Biochemist: What surface does this minibinder cover on its target, an HTH asnC-type domain-containing protein?

The target sequence is MDPIDHRILDELQRDARLTFAELGRRVGLSPPAVSERVARLEADGVITGYHAALDLARLGRPVQAVLHLQVDRARYGRALEKVQELDEVLVCYRTTGSSSLLMIVAVPSMEAMEVLIDKLLPLGEPVTQMILSTPIARRPVTPTCRS

The starting binder is GMSLTAKHSRDGKHNPAVLELSMRRETDKAIEVAKEYIAKLTDPQEIEAAKRMLAEIEKKAAESDEVRVIQEVGSKKGLMAIMKMFWPLVQALQ

Structural biologist: It covers an exposed strand and the neighboring helix. The binder's first strand pairs backbone to backbone with target P126, T128 and M130. Its third helix meets hydrophobic target residues, including M110 and L132, and the acidic E114 and D118. All structures and binding outcomes here are computed, not measured.

Biochemist: What's the verdict on binder changes M23S/T27S?

Structural biologist: Strongly beneficial in the prediction, so this becomes the parent sequence. Neither loop position 23 nor position 27 in the first helix steadily touches the target, before or after. Elsewhere, binder M2, T5 and K7 gain contacts with target L132, Q129 and E125, respectively, while binder H8 lets go of target T128. The benefit is presumably indirect, and I can't assign it to either serine.

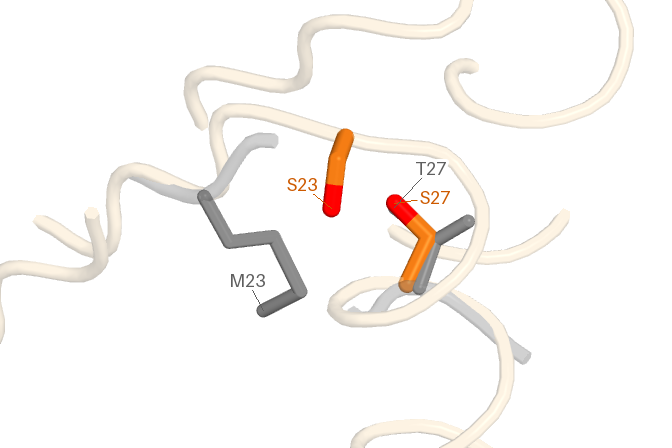
M23S/T27S, with the old binder overlaid on the new pose, old side chains gray and new ones orange; target residues, otherwise blue, are too distant to appear. Only one of the repeated predictions is pictured each time, with dashes for its possible hydrogen bonds; the description keeps to bonds found in a majority of the models.

Biochemist: Does V90I gain or lose affinity?

Structural biologist: Neither; predicted affinity is about unchanged, and the parent stays. Both side chains rest against target M130 and L132 from the third helix, suggesting that this patch accommodates an extra methyl group without rewarding it.

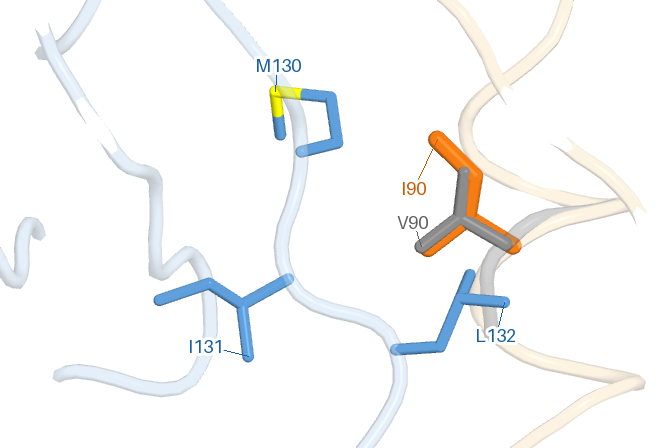
V90I beside target M130, I131 and L132.

Biochemist: Should A6N/Q94V go forward?

Structural biologist: No; it is expected to undermine binding. Position 6 keeps its backbone hydrogen bond to target T128, and the terminal position 94 still touches target L132. However, binder M83 loses target I117 and T128, and binder M2 loses L132. That looser packing may matter, though either change could cause it.

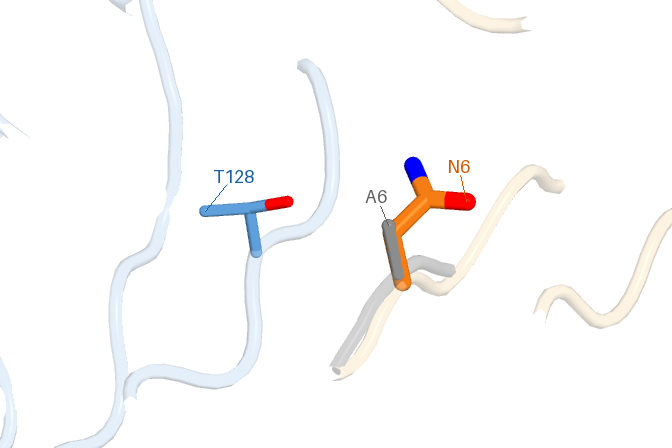
A6N beside target T128.

Biochemist: Give me a call on K35E/Q45N/P88N: keep, cut or indifferent?

Structural biologist: Keep; modelled binding improves, making this the parent sequence. The changes sit in the first, second and third helices, all without steady target contact. Binder F86 gains packing against target M130 and H8 regains its hydrogen bond to target T128, although binder M83 and Q94 lose some packing. Removing proline might regularize the third helix, but this round doesn't isolate that.

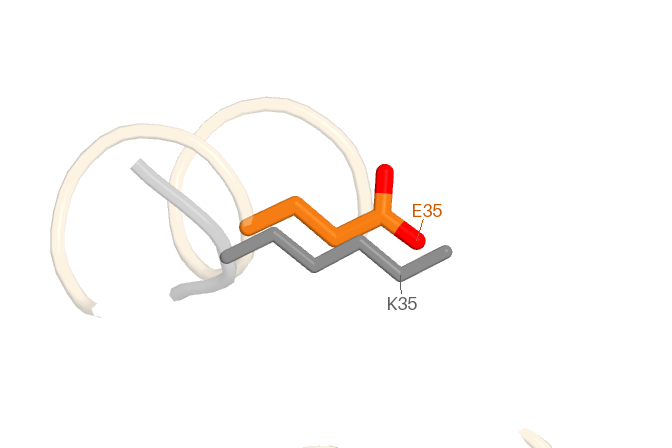
K35E, with no target residue near enough to draw.

Biochemist: I only have budget for improvements. Does H8I/K84Y/W87I qualify?

Structural biologist: It doesn't; predicted binding falls sharply. In the parent, H8 lies against target I117, P126 and T128, K84 forms salt bridges with E111 and E114, and W87 covers P62, V63, M110 and M130. The variant has no reliable placement, so I can only infer that sacrificing a hydrogen-bonding ring, a positive charge and a broad aromatic surface together costs too much.

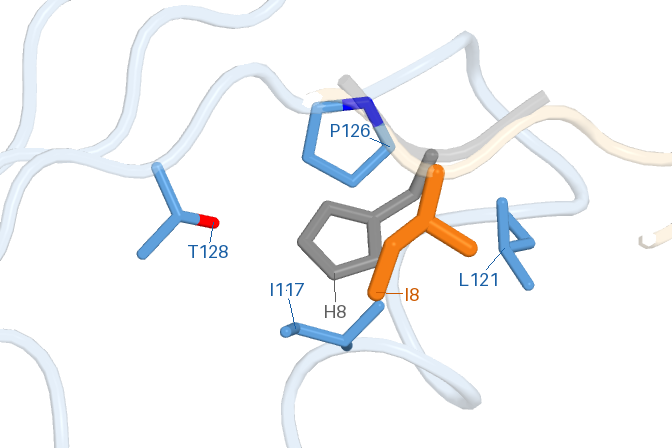
H8I with target I117, L121, P126 and T128.

Biochemist: Which way does binding move with R10K/K77Y/K84I?

Structural biologist: Steeply downward in the prediction, so the parent stays. In the binder's loop, R10 forms a salt bridge with target D72; lysine loses it while remaining near the positive target R75. On the third helix, Y77 only grazes target E114, where K77 had no steady contact. I84 still touches target M110 but cannot pair with E111 or E114. Lost charge pairing is a plausible cause.

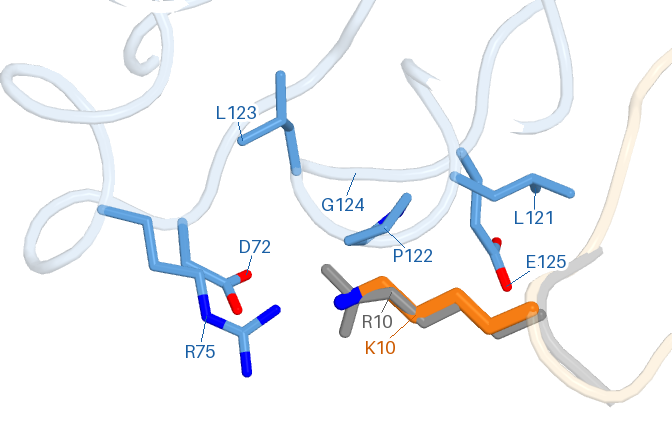
R10K with target D72, R75 and L121 through E125.

Biochemist: Your verdict on Y37F?

Structural biologist: Neutral, as computed, so it isn't adopted. Neither ring steadily contacts the target from the first helix. Binder K84 loses its salt bridge to target E114, apparently at little cost.

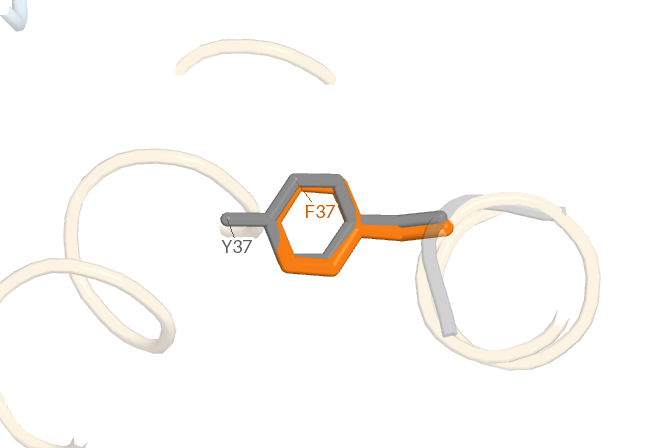
Y37F, with no target residue within drawing range.

Biochemist: Tell me whether M83L gains or loses affinity.

Structural biologist: Neither; expected affinity holds, and we retain methionine. From the third helix, M83 touches target M110 and T128, whereas leucine touches T128 and M130. The hydrophobic contacts seem to trade about evenly.

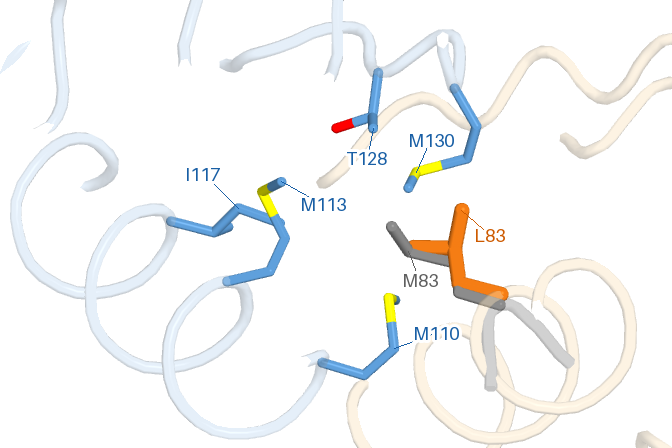
M83L among target M110, M113, I117, T128 and M130.

Biochemist: Should H8E/M80Y go into affinity maturation?

Structural biologist: No; it is predicted to weaken binding greatly. Glutamate preserves the backbone pairing with target P126 but loses histidine's contacts with I117 and T128, touching L121 instead and bringing negative charge near D118. On the third helix, Y80 keeps methionine's contact with target E114 and adds a hydrogen bond to D118. Repulsion and lost packing at position 8 could explain the result, but tyrosine may contribute.

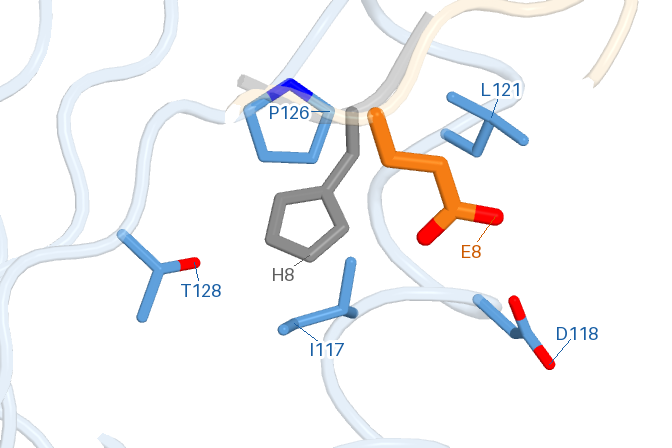
H8E with target I117, D118, L121, P126 and T128.

Biochemist: Keep, cut or indifferent on L4K/T5V/R10F?

Structural biologist: Cut; modelled binding is much worse. On the parent's first strand, L4 only brushes the target, while T5 hydrogen-bonds to target Q129. Valine lacks threonine's hydroxyl, and phenylalanine cannot replace R10's salt bridge to target D72. Those losses may contribute, but the variant's position is too uncertain to describe new contacts.

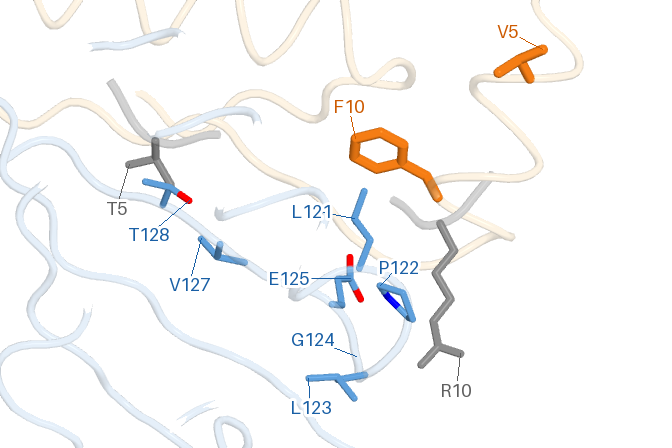
R10F and T5V with target L121 through E125, V127 and T128.

Biochemist: Does A6H/M80N earn a place in my budget?

Structural biologist: It doesn't; computed binding drops a long way. Binder A6 pairs with the backbone of target T128, and M80 leans on target E114. Histidine might crowd the paired strands, and the shorter, polar asparagine might pack poorly, but there is no dependable model of this complex to confirm either idea.

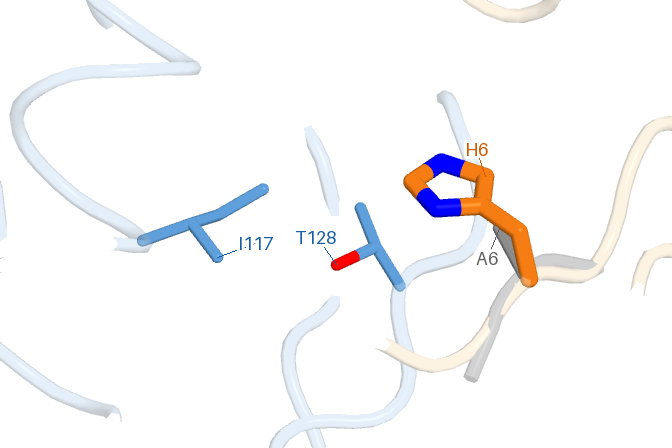
A6H beside target I117 and T128.

Biochemist: In which direction does P16Y take binding?

Structural biologist: Upward; predicted binding improves, and this becomes the parent sequence. Position 16 lies in the second strand, without steady target contact as either residue. Tyrosine supplies the backbone amide hydrogen that proline lacks and generally suits strands better, so it may support the binder's sheet. Meanwhile, binder M83 regains target I117, although M2 leaves target L132 and H8 loses its hydrogen bond to T128.

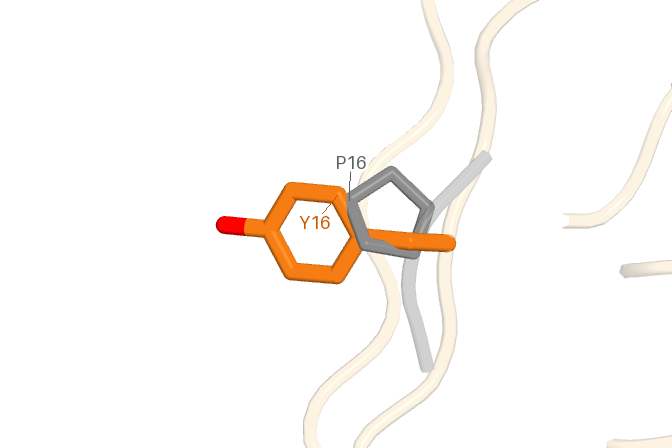
P16Y, with no target residue close enough to show.

Biochemist: What's the verdict on K7G/R10M?

Structural biologist: Neutral in the prediction; the parent stays. Glycine gives up K7's salt bridge to target E125 and most of its packing. Methionine loses R10's bridge to target D72, but keeps the backbone hydrogen bond to E125, lies against G124 and E125, and removes positive charge near R75. Binder M80 also picks up target M110. These effects may cancel, and they caution against blaming earlier declines on the D72 bridge alone.

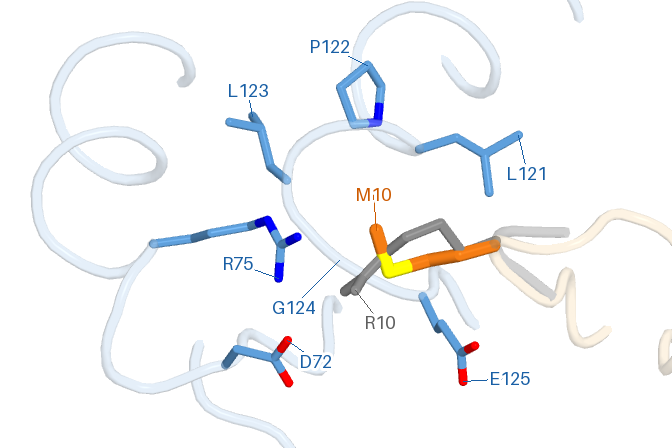
R10M with target D72, R75 and L121 through E125.

Biochemist: Does K76Y/M83A/F86H gain or lose affinity?

Structural biologist: It loses a great deal of predicted affinity and is dropped. On the parent's third helix, K76 pairs with target D118, M83 contacts M110, I117 and T128, and F86 covers M130 and L132. The variant cannot be placed with confidence. Removing charge and hydrophobic surface together probably hurts, though I can't separate the effects.

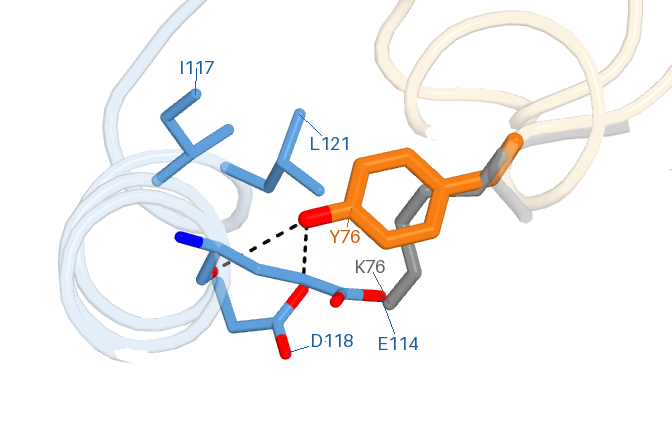
K76Y with target E114, I117, D118 and L121.

Biochemist: Should K76R/M83F be carried forward?

Structural biologist: No; it is expected to weaken binding. Arginine stays positive, yet settles against target L121 instead of pairing with D118. Phenylalanine keeps target M110 and T128 but exchanges I117 for M130, while binder W87 loses target P62. The bulkier side chains may fit less well, with either or both responsible.

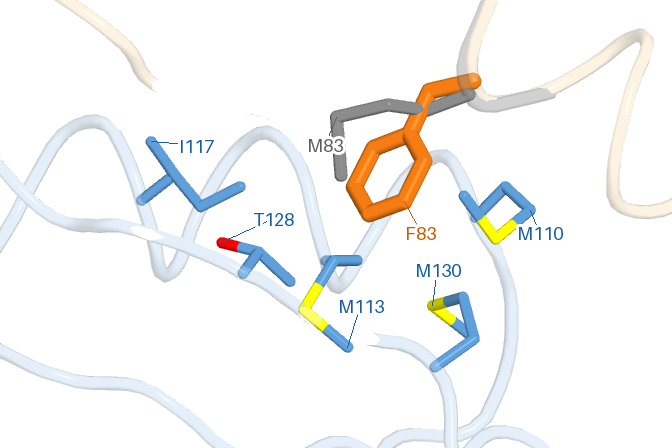
M83F among target M110, M113, I117, T128 and M130.

Biochemist: Which design comes out best overall?

Structural biologist: The one carrying P16Y/M23S/T27S/K35E/Q45N/P88N, with a confidently modelled interface and far better predicted binding than the start.

Its sequence is GMSLTAKHSRDGKHNYAVLELSSRRESDKAIEVAEEYIAKLTDPNEIEAAKRMLAEIEKKAAESDEVRVIQEVGSKKGLMAIMKMFWNLVQALQ

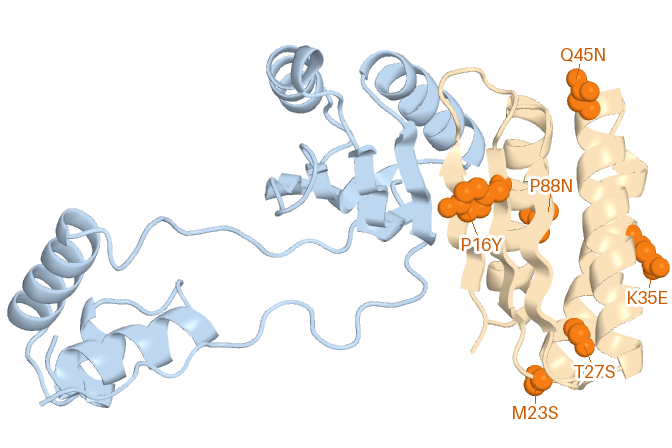
The whole final complex, with the target pale blue, the binder pale orange and side chains that differ from the start as orange spheres.

Biochemist: So what does this target want from a binder?

Structural biologist: The predictions favor a strand paired with the target's, with T5 hydrogen-bonding to target Q129, a small A6 opposite T128, and H8 against I117 and P126. On the binder's helix, they favor lysines at 76 and 84 facing target D118, E111 and E114, and hydrophobic M80, M83, F86, W87 and V90 covering the surface around target M110, M130 and L132. Leucine at 83, isoleucine at 90 and K7G/R10M are tolerated.

They argue against acid near target D118, stripping the helix's interface lysines, or shrinking its large hydrophobic side chains, though that evidence comes from combined changes. Every retained change lies outside steady contact with the target, so the predictions favor preserving the interface while adjusting the scaffold behind it, for example by replacing a proline in a strand.